Variants of an antibody Fv against a bacterial tRNA-specific adenosine deaminase

The target was a bacterial tRNA-specific adenosine deaminase, an enzyme that converts adenosine to inosine in tRNA. The site comprised a strand near its C-terminus, neighbouring strands and loops, and the start of the first helix. Every structure and binding effect described here was computed, not measured.

Target sequence: MNYALKEAEKAFDKNEIPVGCIIVFSNTIIAKAHNQVESLKDPTAHAEILAITSASEYLQSKQLIGCSMYVTLEPCVMCAGAVVHSKIENVFFGAFDNKSGACGSVFNITNNKALNHKCNVLGGILDDKCGSILKSFFDVRR

Starting Fv: VH: QVQLQESGPGLVKPSQTLSLTCSFSGFSGDPGAIVIGWIRQPSGKGLEWLAYILNPVYLGYNPSLKSRLTISKDTSKNQVSLKITSVTAADTAVYFCARIQNNSFAYWGQGTLVTVSS VL: DIQMTQSTSSLSASVGDRVTITCRASQRVGLNVAWYQQKPGKAVKLLIYYASNLQSGVPSRFSGSGSGTDYTLTISSLQQEDFATYFCQQPSGSSFTFGQGTKLEIK

Backbone model:
């Protein structure tokens, strides 16, 4: 999670929503990304999406079997769907997102029986730090 | 077959350190990605979460007990250990370990009774 | 910390009854609610996770519902083996908290 927080800080410094993500395979970090919606002019350029793309490049595979994702904020519906589609085994997230979180707060996408893949999920890892960087970002922009 | 088993001393004297071990087996996937938590239950009372561990960097403790708890994981042995320092009679309980999945305790051990008495 | 309150500590019912056990969170927890069954001398068993998802191996007479702060566990037709203590639980705020438990007894 600390590496995901470093990615969130990079997004903060670029006036992006400070969400960071890493993907790990066999104890090796194979992808790091942060939110880039504004800099890429792409509403889907969330940290999770960019990390999945980078990990697929690293593994030369469209499936991320055996990978774990660490992300500083609970994935939204789009990103949770991408996690399911990519066959990621584990999702560990920091702050719960009570407005749009899709790993238990608002929706359950990562462990939905109607889908063909289920992830193991744990939230609240370093929740205070992950939540504080988000709060600081929005407080400065009000 | 998925199994968790607690082991502990049974009886501990006040002010000593209580040491518990959880052995887990039968889970698919990387043992390093298996999240184990500890829960206790005093006789006739409710459940109280104590700690969880994913790895030495990503772990958590119940804030009310944090100063007395140490959790560790040995993935080569598929074991998780919990230590509680400076025990008193209030620490007498059945202690369970459990695998955490999807923000819940999906698989539980049978529990081990620990009695703190002079 | 988020408190989980089970206002009913014990409930009496007969085999075949429809039973509802309630749990209230002190603040919004979304779908992050689990229900557990505990019988004396037995391991605790997860019944429901994510408020309404049935754990594998749990009979279909168990169901869960709720949103916001109010959650229920329902047993549609009570069986003899369902007499136990039931706990709710939430994991929000980097802490796992359980309700006080509701003991379901034979009437």
């Amino acid at each position: 999670m600390n590496y995901a927080l470093k990615e969130a800080e990079k997004a903060f410094d670029k006036n992006e929503i400070p969400v960071g993500c890493i993907i790990v395979f066999s104890n090796t970090i194979i992808a790091k990304a942060h939110n880039q919606v504004e800099s890429l002019k792409d509403p889907t350029a969330h940290a999770e999406i960019l990390a999945i793309t980078s990990a697929s490049e690293y593994l030369q595979s469209k499936q991320l079997i055996g990978c774990s994702m660490y992300v500083t904020l609970e994935p939204c519906v789009m990103c949770a769907g991408a996690v399911v589609h990519s066959k990621i085994e584990n999702v560990f997230f920091g702050a719960f997102d009570n407005k749009s979180g899709a790993c238990g707060s608002v929706f359950n996408i990562t462990n939905n029986k109607a889908l063909n893949h289920k992830c193991n999920v744990l939230g609240g890892i370093l929740d205070d730090k992950c939540g504080s960087i988000l709060k600081s970002f929005f407080d400065v922009r009000r | 077959q998925v199994q968790l088993q607690e082991s502990g001393p049974g009886l501990v004297k006040p002010s000593q350190t209580l040491s518990l071990t959880c052995s887990f087996s039968g889970f698919s996937g990387d043992p390093g990605a298996i999240v184990i938590g500890w829960i206790r239950q005093p006789s006739g009372k409710g459940l109280e979460w104590l700690a969880y561990i994913l790895n030495p960097v990503y772990l958590g403790y119940n804030p009310s007990l944090k100063s007395r708890l140490t959790i560790s994981k040995d993935t080569s042995k598929n074991q998780v250990s919990l230590k509680i320092t400076s025990v008193t009679a209030a620490d007498t309980a059945v202690y369970f370990c459990a695998r955490i999945q999807n923000n819940s305790f999906a698989y539980w051990g049978q529990g081990t009774l620990v009695t703190v008495s002079s | 910390d988020i408190q989980m309150t089970q206002s009913t500590s014990s409930l009496s019912a007969s085999v075949g009854d429809r039973v509802t056990i309630t749990c209230r969170a002190s603040q919004r927890v979304g779908l992050n609610v689990a229900w557990y069954q505990q019988k004396p001398g037995k391991a605790v068993k997860l019944l429901i996770y994510y408020a309404s998802n049935l754990q594998s191996g749990v009979p279909s007479r168990f169901s869960g519902s709720g949103s916001g702060t109010d959650y229920t566990l329902t047993i549609s037709s009570l069986q003899q083996e369902d007499f136990a203590t039931y706990f709710c639980q939430q994991p929000s705020g980097s802490s796992f908290t359980f309700g006080q438990g509701t003991k379901l007894e034979i009437k």

Numbering is sequential along each chain rather than by an antibody scheme. At the outset, heavy CDR-H3 hydrogen-bonded along the target strand from Asn120 to Gly123, CDR-H2 covered target Tyr70, Phe92 and Leu122, and the light chain held the target loop around Gly104. Each mutant was compared with its parent, the best design up to that point.

Light Val29Thr changed a CDR-L1 residue that only grazed target Gly104. Predicted binding was essentially unchanged, and the parent was kept. Threonine found no steady contact, and small rearrangements around target Phe96 and Asn111 brought no net benefit.

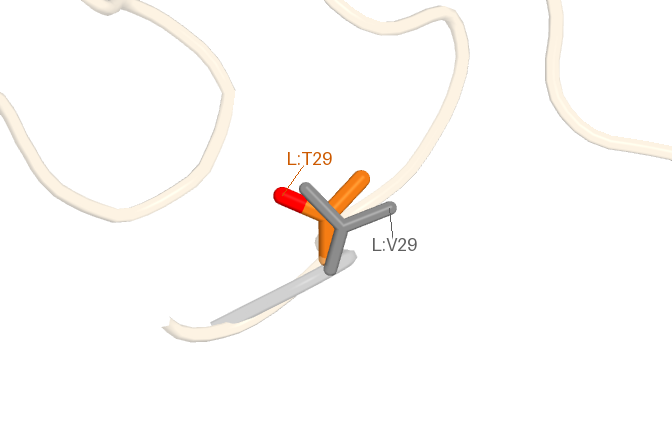
Light Val29Thr, with no target residue near enough to draw; close-ups show the old side chain in gray, the new in orange and target residues in blue. Here and below, any dashes link polar atoms that lie close in one sampled model; only those that persist from model to model count as bonds in the text.

Light Leu31Val shortened a CDR-L1 residue that lay against target Gly104 and Phe107 and shared a backbone hydrogen bond with Gly104. Predicted affinity fell, so leucine stayed. The complex could not be modelled reliably, though valine may be too short to reproduce that packing.

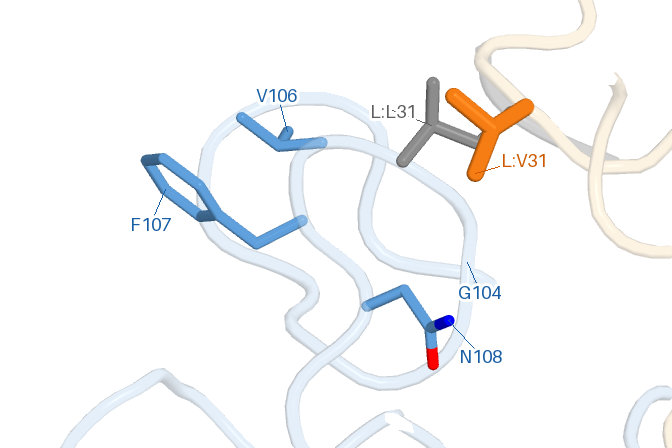
Light Leu31Val beside target Gly104, Val106, Phe107 and Asn108.

Heavy Leu54Trp enlarged a CDR-H2 side chain resting on target Tyr70 and Phe92. The mutant was a poorer predicted binder and was dropped. No dependable placement emerged, so it is only a guess that the indole crowded the target's aromatic rings.

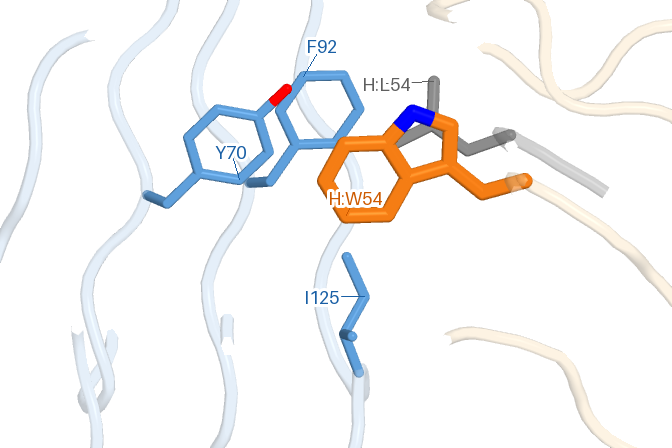
Heavy Leu54Trp with target Tyr70, Phe92 and Ile125.

Heavy Val57Glu put an acid in CDR-H2, where valine had brushed target Asn2. Computed binding went up, and this mutant became the parent. Glutamate also made only slight contact with Asn2, so the contacts did not explain the gain. Its negative charge may suit the positive end of the target's first helix.

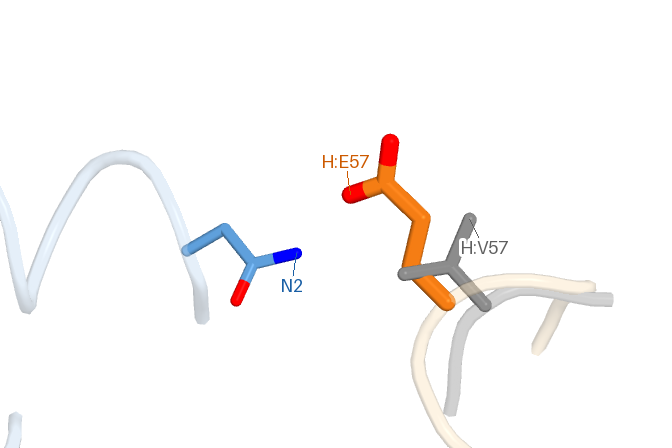
Heavy Val57Glu near target Asn2.

Heavy Gly29Glu added a side chain in CDR-H1, where glycine scarcely reached target Glu89. Predicted affinity held level, and glycine was retained. The glutamate stayed at the fringe of target Glu89 and Asn120.

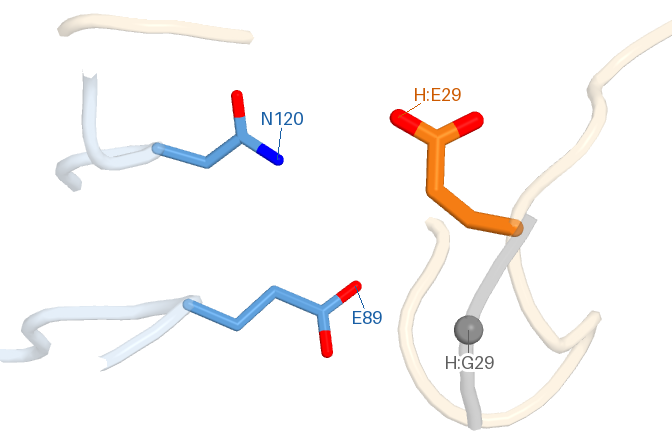
Heavy Gly29Glu with target Glu89 and Asn120.

Light Gly93Asn altered a CDR-L3 position in marginal contact with target Phe96, Gly124 and Asp127. Computed binding was about the same, leaving the parent in place. Asparagine merely skimmed Phe96 and Asp127.

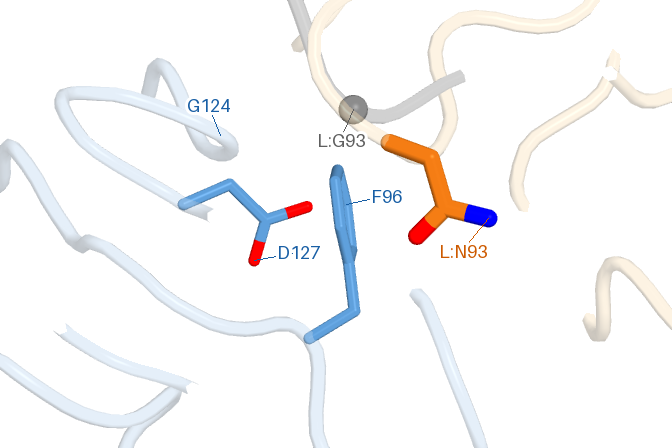
Light Gly93Asn with target Phe96, Gly124 and Asp127.

Heavy Asp30Asn removed a CDR-H1 charge that lightly touched target Glu89. Predicted binding was unchanged, and aspartate stayed. The asparagine grazed target Asn27 instead, and any repulsion between the two acids had probably mattered little.

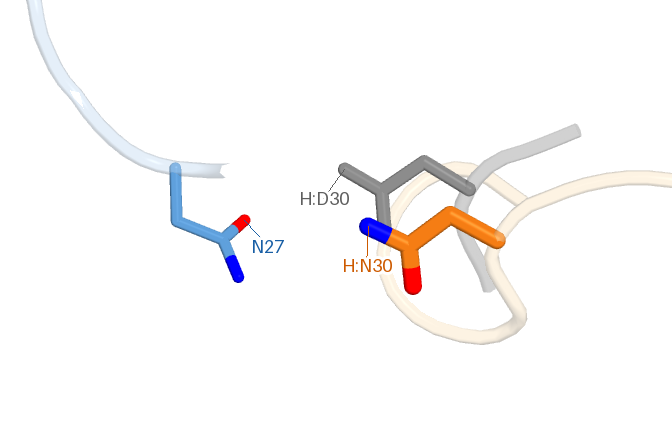
Heavy Asp30Asn near target Asn27.

Light Leu31Lys placed a charge where leucine packed against target Gly104 and Phe107. Computed binding went down, and the mutation was discarded. The backbone bond to Gly104 survived, but the packing was lost, and light Tyr50 let go of target Cys103 while bonding to the Asn108 backbone. Taken with the valine result, this suggested that the spot needs both leucine's reach and its nonpolar tip.

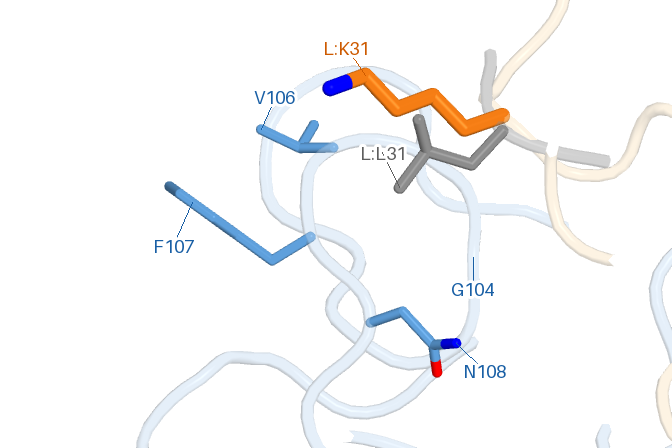
Light Leu31Lys beside target Gly104, Val106, Phe107 and Asn108.

Heavy Gly29Gln replaced the glycine at the edge of target Glu89 with a neutral amide. Predicted affinity did not move appreciably, so the parent stood. Glutamine packed against Glu89 and hydrogen-bonded to it and target Asn120, but such bonds at the rim may do little more than replace bonds to water.

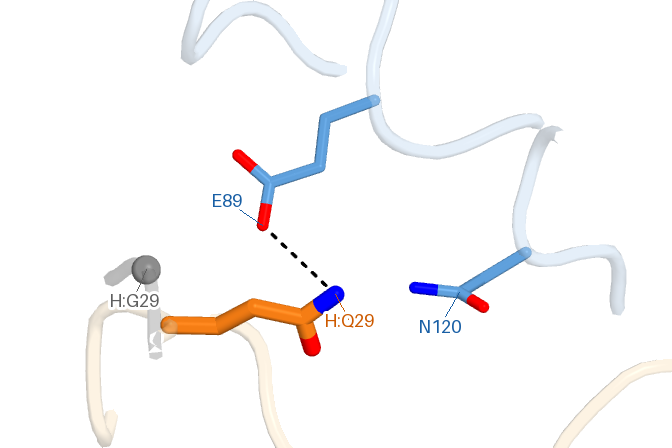
Heavy Gly29Gln with target Glu89 and Asn120.

Heavy Tyr58Asp exchanged a CDR-H2 ring lying against target Met1, Tyr70 and Ile125 for a short acid. Predicted affinity rose sharply, and the mutation was carried forward alongside heavy Glu57. Aspartate gave up Tyr70, still packed against Met1 and Ile125, and hydrogen-bonded to the Met1 backbone. Tyrosine had bonded there in the starting design, but not in the parent. A compact carboxylate probably suits the exposed backbone NH groups and positive character at the start of a helix.

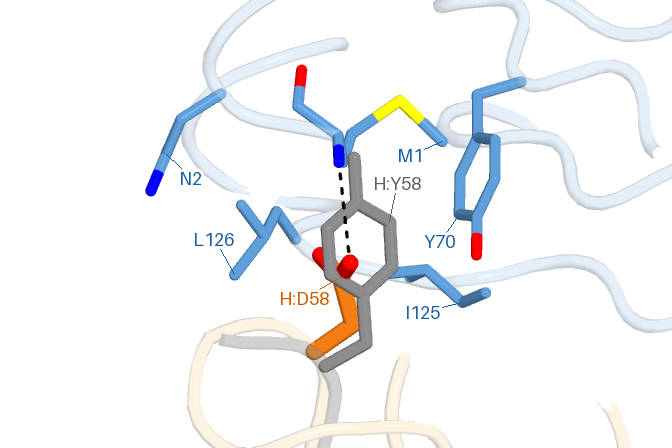
Heavy Tyr58Asp among target Met1, Asn2, Tyr70, Ile125 and Leu126.

Heavy Tyr52Trp widened the CDR-H2 ring that sat on target Leu122. The mutant was an equivalent predicted binder and was not adopted. Tryptophan kept Leu122 and reached target Ile125, so either aromatic seemed adequate for this hydrophobic patch.

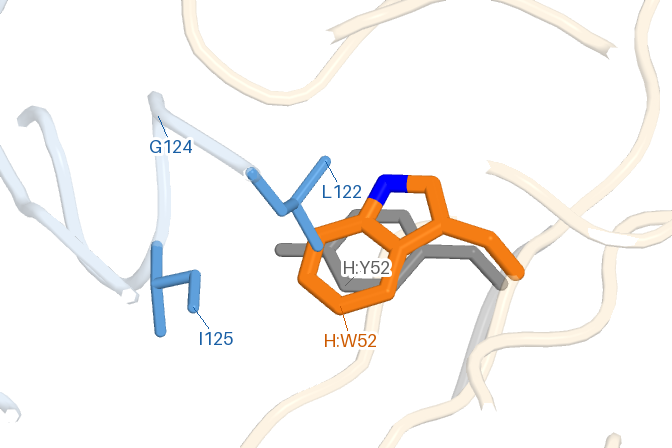
Heavy Tyr52Trp with target Leu122, Gly124 and Ile125.

Heavy Asn103Gln lengthened a CDR-H3 residue bonded to the backbone of target Val121 and Gly123. Computed binding stayed level, and asparagine remained. Glutamine preserved those bonds and added packing against target Phe96 and Leu122, perhaps offset by the loss of the bond from light Asn32 to target Gly104.

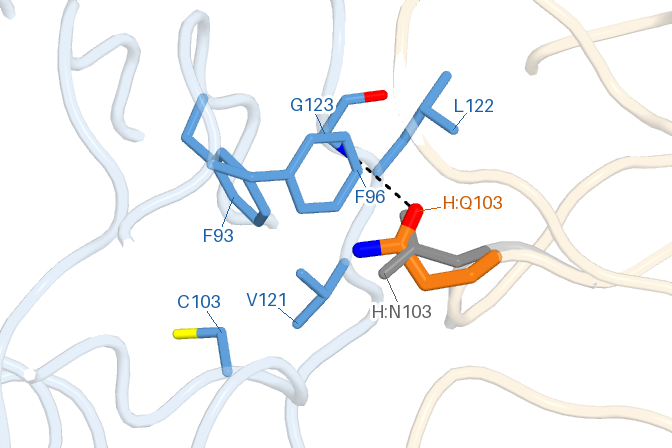
Heavy Asn103Gln with target residues including Phe96, Val121, Leu122 and Gly123.

Heavy Gly29His put a ring at the glycine that just reached target Glu89. Predicted binding was much the same, and the parent was retained. Histidine packed against Glu89 and hydrogen-bonded to it, but as with glutamine, contact at this edge seemed worth little.

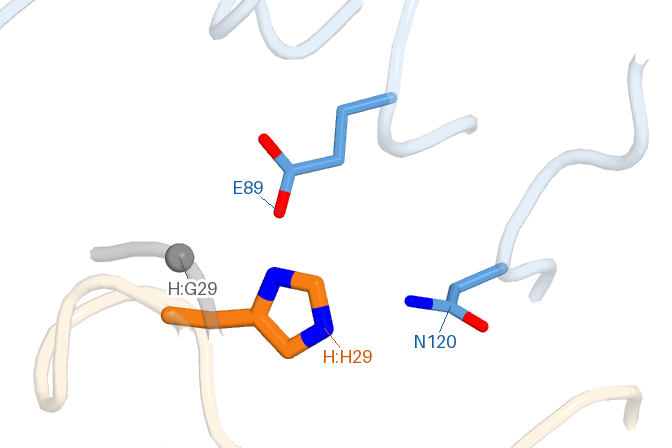
Heavy Gly29His with target Glu89 and Asn120.

Light Pro91His replaced a CDR-L3 proline in glancing contact with target Phe96. Predicted binding was improved, and this mutant became the parent. Histidine hydrogen-bonded to the backbone of target Gly123, although light Asn32 lost its bond to target Gly104. The gain plausibly came from securing the strand already held by CDR-H3.

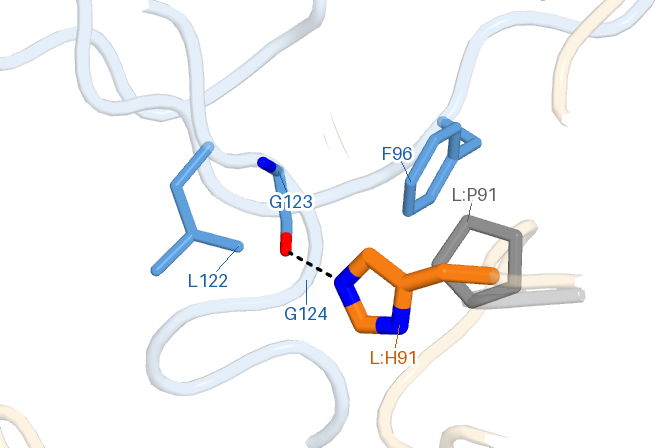
Light Pro91His with target Phe96, Leu122, Gly123 and Gly124.

Heavy Asp58Val removed the acid that bonded to the target Met1 backbone and packed against Met1 and Ile125. Predicted binding was reduced, so aspartate was kept. Valine held only Ile125, while heavy Tyr52 lost its contact with that residue and heavy Glu57 lost a hydrogen bond it had by then formed with target Asn2. Small size alone was apparently not enough here.

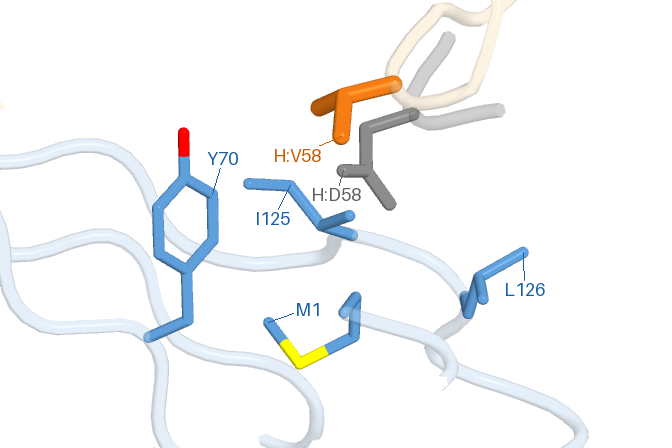
Heavy Asp58Val among target Met1, Tyr70, Ile125 and Leu126.

Heavy Ala33Arg extended a CDR-H1 residue that brushed target Ser68, Asn90 and Phe92. Predicted affinity was about equal to that of the parent, which stayed. Arginine bonded to target Asn27 and lay against Phe92, gains possibly cancelled by the cost of ordering a long, charged side chain.

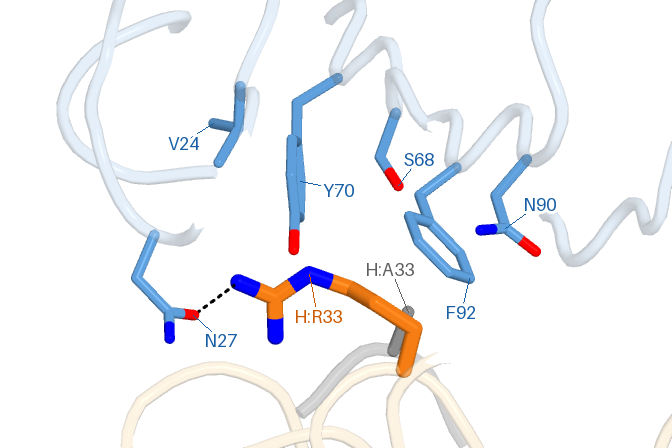
Heavy Ala33Arg with target residues including Asn27, Ser68, Asn90 and Phe92.

Heavy Asp58Phe substituted a nonpolar ring for the acid contacting target Met1 and Ile125. Computed binding went down steeply, and the mutant was set aside. Phenylalanine packed against target Tyr70 and Ile125 but lost Met1, and the bond from heavy Glu57 to target Asn2 disappeared. Hydrophobic packing seemed a poor substitute for polar contact with the start of the helix.

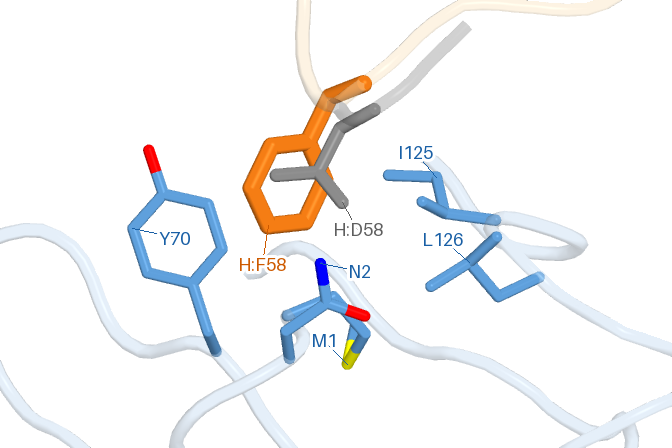
Heavy Asp58Phe among target Met1, Asn2, Tyr70, Ile125 and Leu126.

The best design of the series was heavy Val57Glu + heavy Tyr58Asp + light Pro91His, a far better predicted binder than the start, with a confidently modelled interface.

Final Fv: VH: QVQLQESGPGLVKPSQTLSLTCSFSGFSGDPGAIVIGWIRQPSGKGLEWLAYILNPEDLGYNPSLKSRLTISKDTSKNQVSLKITSVTAADTAVYFCARIQNNSFAYWGQGTLVTVSS VL: DIQMTQSTSSLSASVGDRVTITCRASQRVGLNVAWYQQKPGKAVKLLIYYASNLQSGVPSRFSGSGSGTDYTLTISSLQQEDFATYFCQQHSGSSFTFGQGTKLEIK

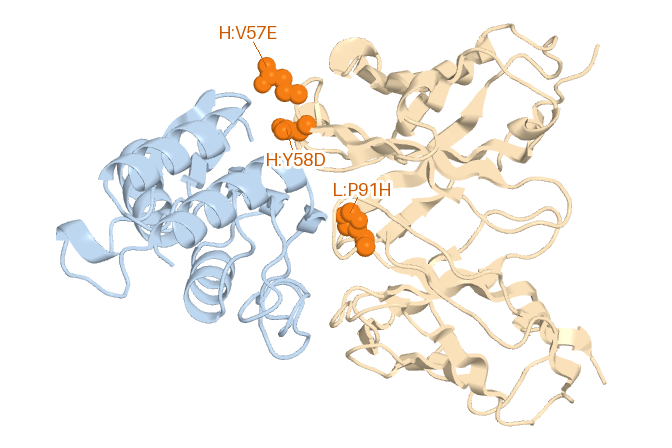
The whole final complex, with the target in pale blue, the binder in pale orange and side chains that differ from the start as orange spheres.

Against this target, the predictions favored acids at heavy 57 and 58, facing target Asn2 and Met1. Position 58 mattered most, with aspartate preferred to valine and strongly preferred to tyrosine or phenylalanine. They also favored histidine at light 91, which joined heavy Gln101, Asn102 and Asn103 in hydrogen-bonding along the target strand from Asn120 to Gly123.

Around those polar contacts, the modelled interface relied on well-fitted packing: heavy Leu54 on target Tyr70 and Phe92, an aromatic at heavy 52 on target Leu122, and light Leu31 and Tyr50 on the target's Gly104 loop. The predictions argued against tryptophan at heavy 54, a shorter or charged residue at light 31, and loss of the acid at heavy 58. They gave no appreciable reward for extra contacts from CDR-H1 at the rim.